# Swapping side chains on a minibinder for an Mth938-like protein

The target was an Mth938-like domain-containing protein from Rhodobacterales.

Target sequence: MPTMLPTEFAGVPVDGYGPGFFRVGGVVHHGRVIVHAEGVHAWGGLEDRAALLALAGRVDVLFLGMGADIAFLPRALTAAVEEAGVMVEPMNSPSAARTYNVTLSEARRVACALVPL

Starting minibinder: NKFAIRGLLLLDYLEEKIEIIKEALKKYPFTEEEKRNFEEFEKFYRKYAKKASEKLLKKFWFFIVKFLALVDLKKNQ

The two are predicted to dock like this:
Amino acid sequence: MPTMLPTEFAGVPVDGYGPGFFRVGGVVHHGRVIVHAEGVHAWGGLEDRAALLALAGRVDVLFLGMGADIAFLPRALTAAVEEAGVMVEPMNSPSAARTYNVTLSEARRVACALVPL
Amino acid sequence: NKFAIRGLLLLDYLEEKIEIIKEALKKYPFTEEEKRNFEEFEKFYRKYAKKASEKLLKKFWFFIVKFLALVDLKKNQ
Repeated sequence: MPTMLPTEFAGVPVDGYGPGFFRVGGVVHHGRVIVHAEGVHAWGGLEDRAALLALAGRVDVLFLGMGADIAFLPRALTAAVEEAGVMVEPMNSPSAARTYNVTLSEARRVACALVPL
Repeated sequence: NKFAIRGLLLLDYLEEKIEIIKEALKKYPFTEEEKRNFEEFEKFYRKYAKKASEKLLKKFWFFIVKFLALVDLKKNQ
């Protein structure tokens, strides 16, 4: 288990990505992931509402990475998560990961949920 | 709770980051569309920020942090 995280981040950053994967805290994860300060979890994707709702009370903001481009806005999903008290911002996955890192570095209570490229 | 955003004066934070972005726009290779997008944001921000609802202030915050991520990307290219 790595004990050395970058000191400019107060959690687990997304430090790389490519087709089908994200590198989180130096570890490659294939497929869809949820990342927050305490770690990374596999995610069933946009249909897996329960995994996103579980963020309620733990984060204030969810950056929702929609893949290479935003092909559609998942309005029912975002409305449900926002009703639970978590602000949701859809964007492409590279942007979501990078925005998560920026806000994490400012000690914000944030997560990202990422669909791979 | 959204304390982290409330724990700092949000408008003071946004003003600071806007200036950082404006300096970055002079220094790094942003596209014309990216520059225009920020200019339109700043025009809207200047018009509405001091009277913005909490919901609108959050949208300003989202735009700014997203643009800071773009700045970070440009700096590493």

Every structure and binding effect described here came from computation, and none was measured.

## Helix 4 and its neighbours

The first step was Leu68Lys/Ala69Glu, in the binder's fourth helix. Leu68 grazed the target's Val102, while Ala69 sat against the target's Arg98 and Thr99. In this mutant, predicted binding was greatly diminished relative to the parent (the best design so far, here the starting sequence). No reliable complex emerged. Glutamate near an arginine can look attractive, but two long, charged side chains may have been hard to accommodate where the surfaces met. Neither swap could be blamed alone.

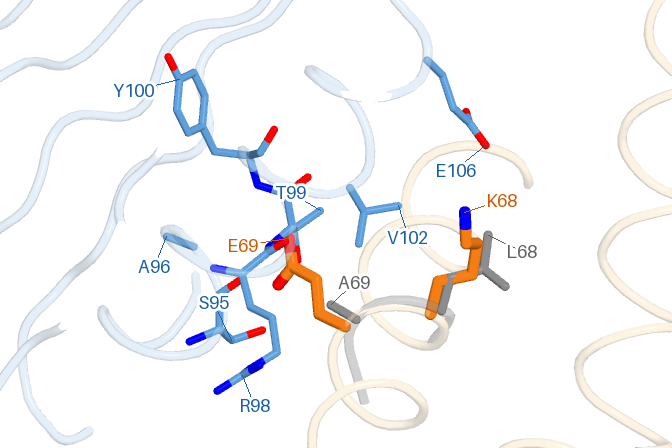
Leu68Lys/Ala69Glu laid onto the parent's pose, with old side chains in gray, new ones in orange and target residues, including Arg98, Thr99 and Val102, in blue. These views use one predicted model apiece and draw its polar contacts as dashes; some don't hold up in repeat predictions, and the text doesn't count them.

Next came Asn1Lys/Phe62Tyr. The binder's Asn1 had no lasting contact, whereas Phe62, on helix 4, rested on the target's Val61, Phe63, Met87 and Glu89. For this variant, the computed strength of binding shrank sharply, and the binder could not be placed with confidence. Tyrosine adds a hydroxyl that may have been costly to bury in a largely nonpolar patch, although this step did not separate the two swaps.

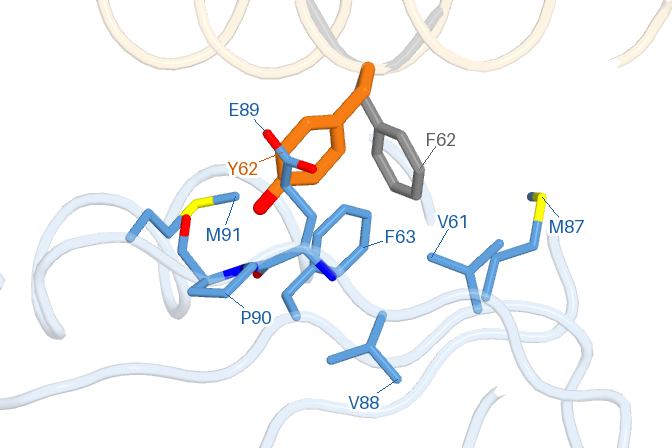
Phe62Tyr overlaid on the parent's pose, near target Val61, Phe63, Met87 and Glu89.

Lys17Ile/Leu68Tyr changed a helix 2 lysine that formed a salt bridge with the target's Glu106, along with the leucine that brushed target Val102. As long as this pair was included, the binder was expected to underperform the parent badly. Its position on the target became uncertain. Isoleucine cannot form a salt bridge, and tyrosine needs more room than leucine, so either change could have been responsible.

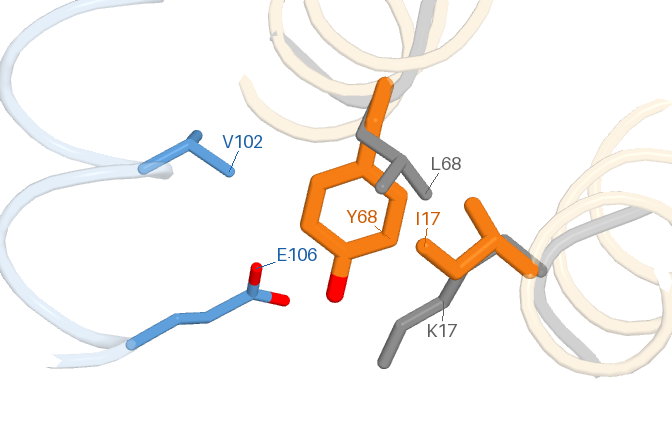
Lys17Ile/Leu68Tyr laid onto the parent's pose, beside target Val102 and Glu106.

Trp61Tyr altered the helix 4 residue that lay across the target's Val61, Phe63 and Thr103. Once it was introduced, the modelled interaction weakened severely, leaving no dependable bound structure. An aromatic ring alone was apparently not enough. Tryptophan's broad double ring probably covered this surface in a way that the smaller tyrosine could not.

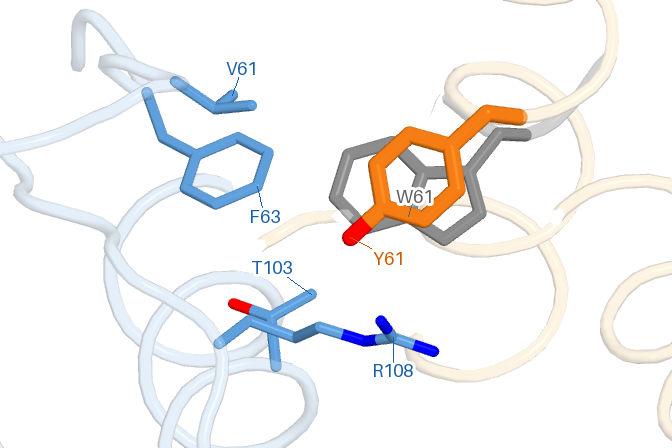
Trp61Tyr with target Val61, Phe63, Thr103 and Arg108.

Ala4Leu/Phe62Leu combined a swap at a helix 1 position that lacked steady contact with removal of the ring facing target Val61, Phe63, Met87 and Glu89. In terms of predicted binding to the target, the pair made the binder inferior to the parent. Leu62 still reached Phe63 and Glu89 but lost Val61 and Met87, while the binder's Lys66 settled against Glu89. Leucine plausibly offered suitable chemistry with too little surface, though Ala4Leu may also have contributed.

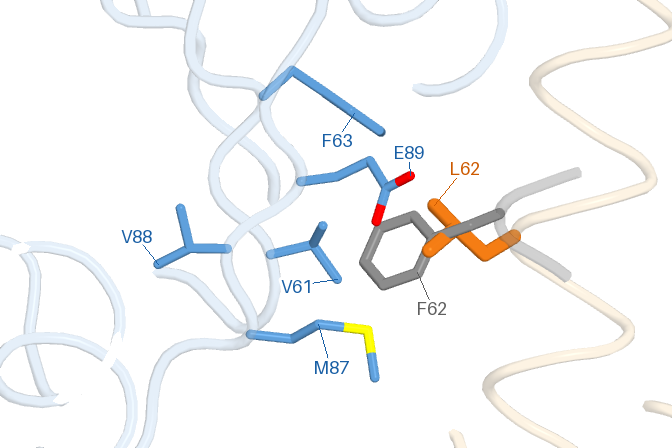
Phe62Leu facing target Val61, Phe63, Met87 and Glu89.

The following step tried Phe62Tyr alone, adding only a hydroxyl to the ring on that same patch. In terms of computed binding, it was a long way backward from the parent. No convincing complex formed, and this time the swap was isolated. The likely explanation was that the hydroxyl either crowded the site or gave up its water without finding a hydrogen-bond partner.

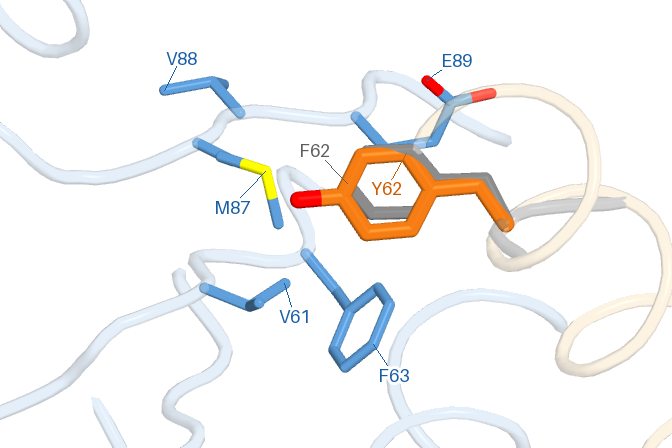
Phe62Tyr alone, superimposed on the parent's pose by target Val61, Phe63, Met87 and Glu89.

## Helix 1 beside the target's Arg108

Leu8Ile moved to the binder's first helix, where Leu8 made glancing contact with the target's Arg108. This mutant's predicted binding was diminished. Ile8 kept no steady contact with the target. So faint a contact hardly explained the loss, but isoleucine branches closer to the backbone than leucine and may have suited the local fold less well.

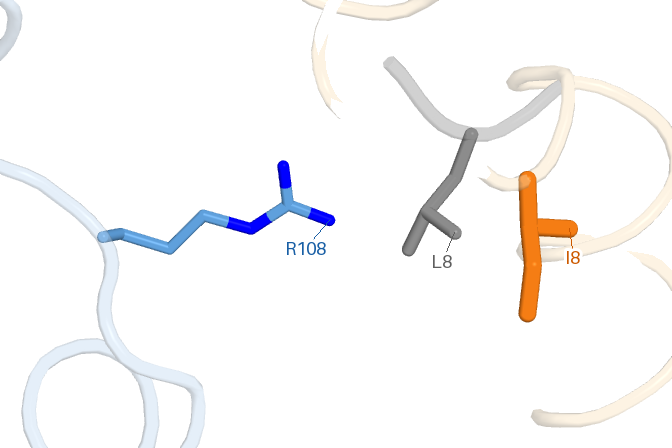
Leu8Ile and the target's Arg108.

Leu8Phe put an aromatic ring in place of the same leucine at the edge of target Arg108. For this variant, the expected strength of binding fell steeply, and no trustworthy pose was found. Taken with the isoleucine result, this suggested that position 8 depended on leucine's particular shape as well as its hydrophobicity.

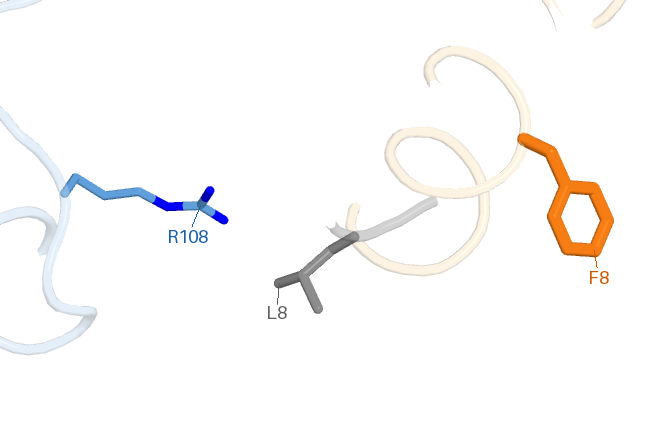
Leu8Phe laid onto the parent's pose next to target Arg108.

## Along the face of helix 4

Ala69Asp replaced the binder's small methyl group tucked against the target's Arg98 and Thr99. With this swap included, the binder was predicted to fall far short of the parent, and its placement was unresolved. Both acids tried at position 69 had now accompanied large losses. The spot probably offered too little room or water for a carboxylate, despite the arginine next door.

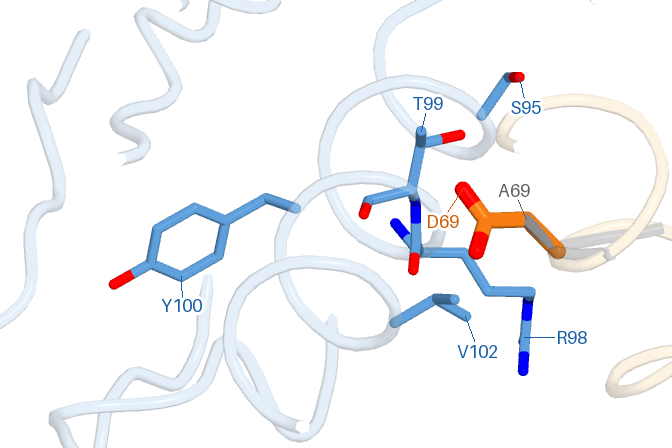
Ala69Asp overlaid on the parent's pose, among target Ser95, Arg98, Thr99 and Val102.

Trp61Val/Asp72Ser exchanged the tryptophan covering target Val61, Phe63 and Thr103, and the aspartate that formed a salt bridge with target Arg98. Once both swaps were introduced, the computed interaction weakened drastically. There was no credible complex to inspect. Valine presumably left much of the tryptophan's footprint bare, consistent with Trp61Tyr, but the missing charge pair could also have mattered.

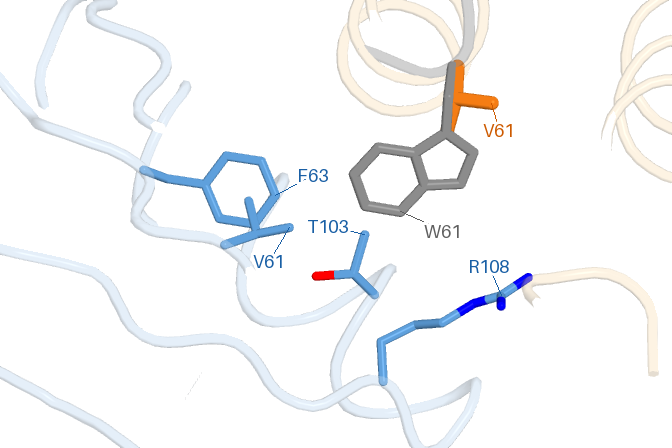
Trp61Val laid onto the parent's pose, opposite target Val61, Phe63 and Thr103.

Phe62Glu put an acid where the binder's ring met target Val61, Phe63, Met87 and Glu89. In terms of binding the target, it made the binder far inferior to the parent in the predictions, with no settled binding mode. Glutamate would have sacrificed nonpolar surface and brought a negative charge near Glu89, both likely penalties.

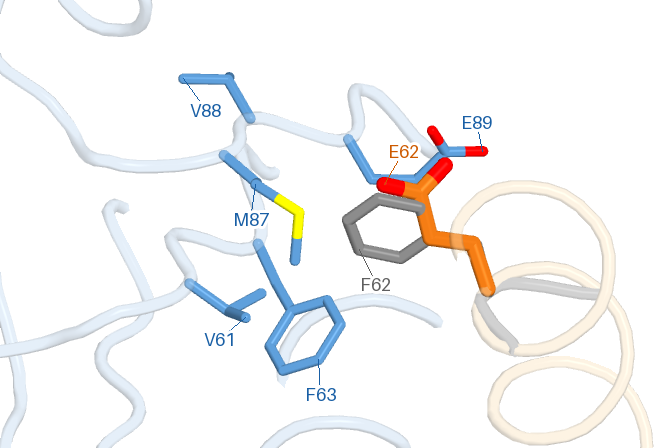
Phe62Glu superimposed on the parent's pose, with target Val61, Phe63, Met87 and Glu89.

Lys58Arg kept the positive charge of a helix 4 residue that leaned on the target's Met87. In terms of predicted binding, it was an improvement over the parent. Arg58 still lay against Met87, and the binder's Phe3 gained a backbone hydrogen bond with target Arg108. Arginine's flat, wide tip may have seated the binder more favorably, although the local contacts did not reveal how. This design became the new parent.

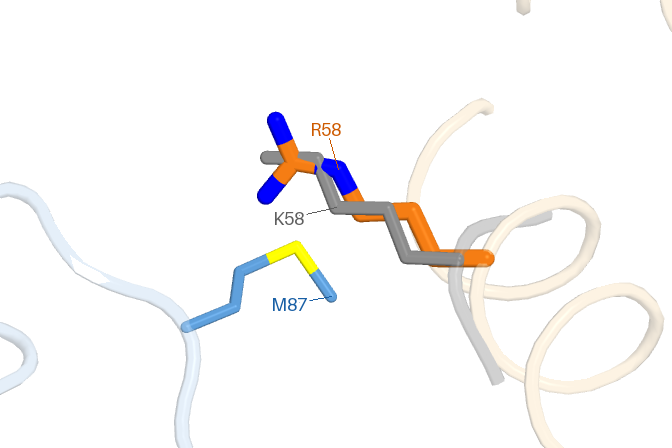
Lys58Arg beside the target's Met87.

On that background, Lys66Tyr replaced a helix 4 lysine that formed a salt bridge with target Glu89 and lay along target Met91. The mutant's modelled binding was greatly diminished, and it had no well-defined pose. Lysine probably did two jobs here, offering its carbon chain to the methionine and its charge to the glutamate. A rigid, neutral tyrosine could not do both.

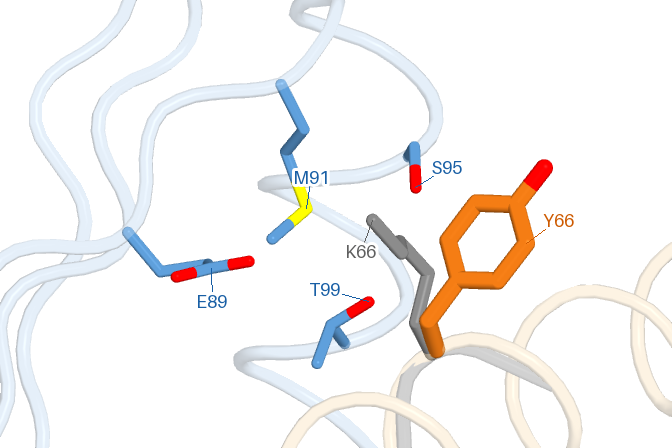
Lys66Tyr laid onto the parent's pose, near target Glu89, Met91, Ser95 and Thr99.

## The N-terminal region and the helices around it

Gly7Lys added a long, charged side chain at a helix 1 position with no stable target contact. For this variant, the predicted strength of binding shrank markedly. Lys7 did not engage the target either, but the binder's Phe3 lost its contacts with target Val61 and Met87 and its backbone hydrogen bond with Arg108. The effect was probably indirect, with glycine's small size or flexibility helping to position the N-terminal segment.

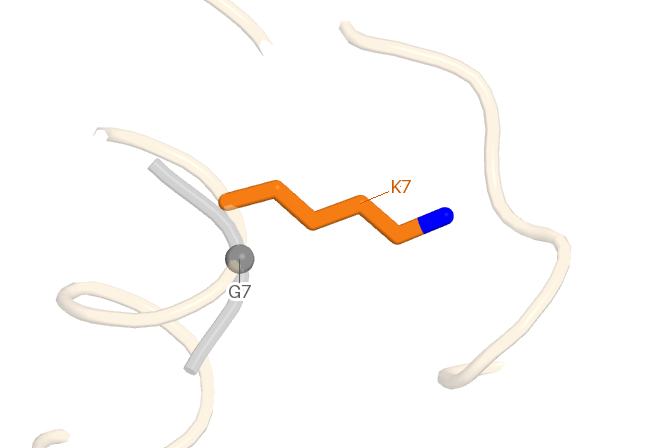
Gly7Lys, with no target residue near enough to draw.

Phe62Leu/Leu68Met returned to helix 4. In the current parent, Phe62 touched the target's Val61, Phe63 and Glu89, and Leu68 rested on target Val102. As long as these swaps were present, the binder was expected to trail the parent by a wide margin. The pose shifted: Leu62 met Met87 and Glu89, Met68 had no steady partner, and the binder's Phe3 lost its hold on Met87 and Arg108. Reshaping both hydrophobic contacts may have unseated the helix, though their shares of the loss were unclear.

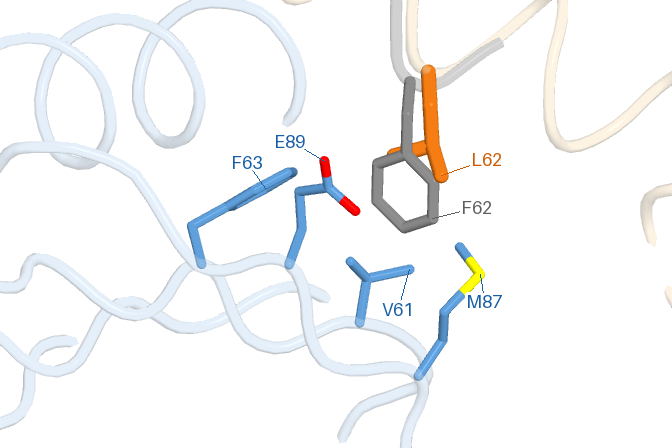
Phe62Leu with target Val61, Phe63, Met87 and Glu89.

Leu9Val/Asp72Glu changed a binder loop residue without regular target contact and the helix 4 aspartate, which in this parent only skimmed target Arg98. Once the pair was introduced, the computed interaction strengthened. Val9 made no lasting contact, Glu72 lightly brushed target Val102, and the binder's Phe3 lost its backbone hydrogen bond with target Arg108. These contacts did not explain the gain. Glutamate generally suits helices better than aspartate, which may have helped, but neither swap was tested alone. Both joined Lys58Arg in the parent.

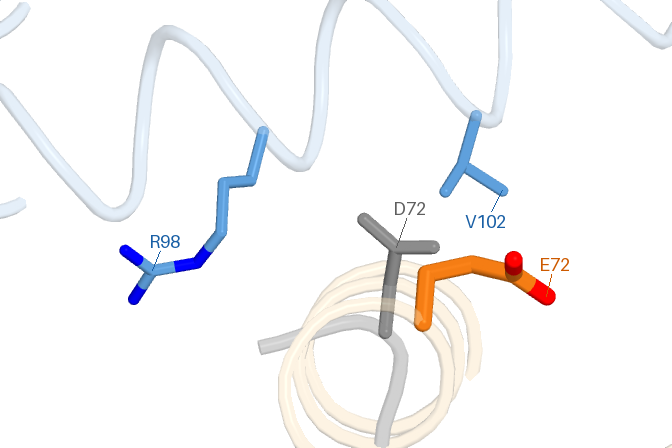
Asp72Glu near the target's Arg98 and Val102.

Leu10Ser/Lys47Arg altered the same loop and the binder's third helix, at positions that had no persistent contact with the target. In terms of predicted binding, the pair made the binder superior to the parent. Neither new residue engaged the target, but the binder's Leu8 gained a backbone hydrogen bond with target Arg108, while its Trp61 lost contact with target Phe63. A rearranged loop might have repositioned Leu8, although the benefit could not be assigned to either swap. Both were kept.

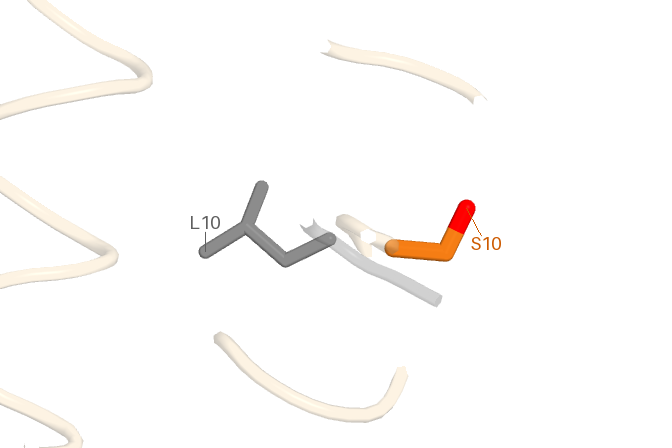
Leu10Ser, with no target residue close enough to appear.

## The interface as a whole

The best design overall carried Leu9Val/Leu10Ser/Lys47Arg/Lys58Arg/Asp72Glu.

Final minibinder: NKFAIRGLVSLDYLEEKIEIIKEALKKYPFTEEEKRNFEEFEKFYRRYAKKASEKLLRKFWFFIVKFLALVELKKNQ

Its predicted binding was far better than that of the starting design, and its interface was modelled with confidence. The binder's Arg58 now formed a salt bridge with target Glu82 and a hydrogen bond to the backbone of target Val88, while sharing Met87 with the binder's Ile5.

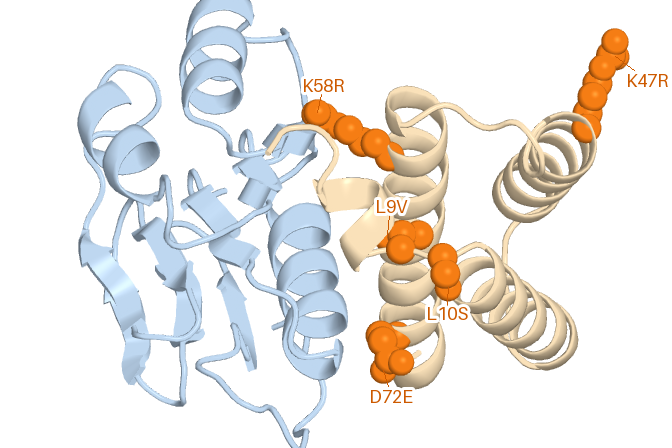
The whole final complex, with the target in pale blue, the binder in pale orange and side chains that differ from the start as orange spheres.

## What this target wants from a binder

The predictions favored a helix with a closely fitted, mostly nonpolar face. On the binder, that meant a broad tryptophan at position 61 against target Val61 and Thr103, and phenylalanine at 62 against target Val61, Phe63 and Glu89. Further along, Leu68 met target Val102, and a small alanine at 69 fitted against target Arg98 and Thr99. The binder's Val65 and Leu73 completed this face but were never varied.

Around it, the favored design supplied polar partners for the target's acids: binder Arg58 for Glu82, Lys66 for Glu89, and Lys17 and the untested Tyr13 for Glu106. Near the binder's N-terminus, the predictions preferred glycine at 7 and leucine at 8.

They disfavored smaller or more polar replacements at 61 and 62, acids at 69, and trading a salt-bridging lysine for a neutral residue. Predicted gains came from keeping the central contact residues, using arginine at 58, and adjusting positions at the rim of the interface or away from it.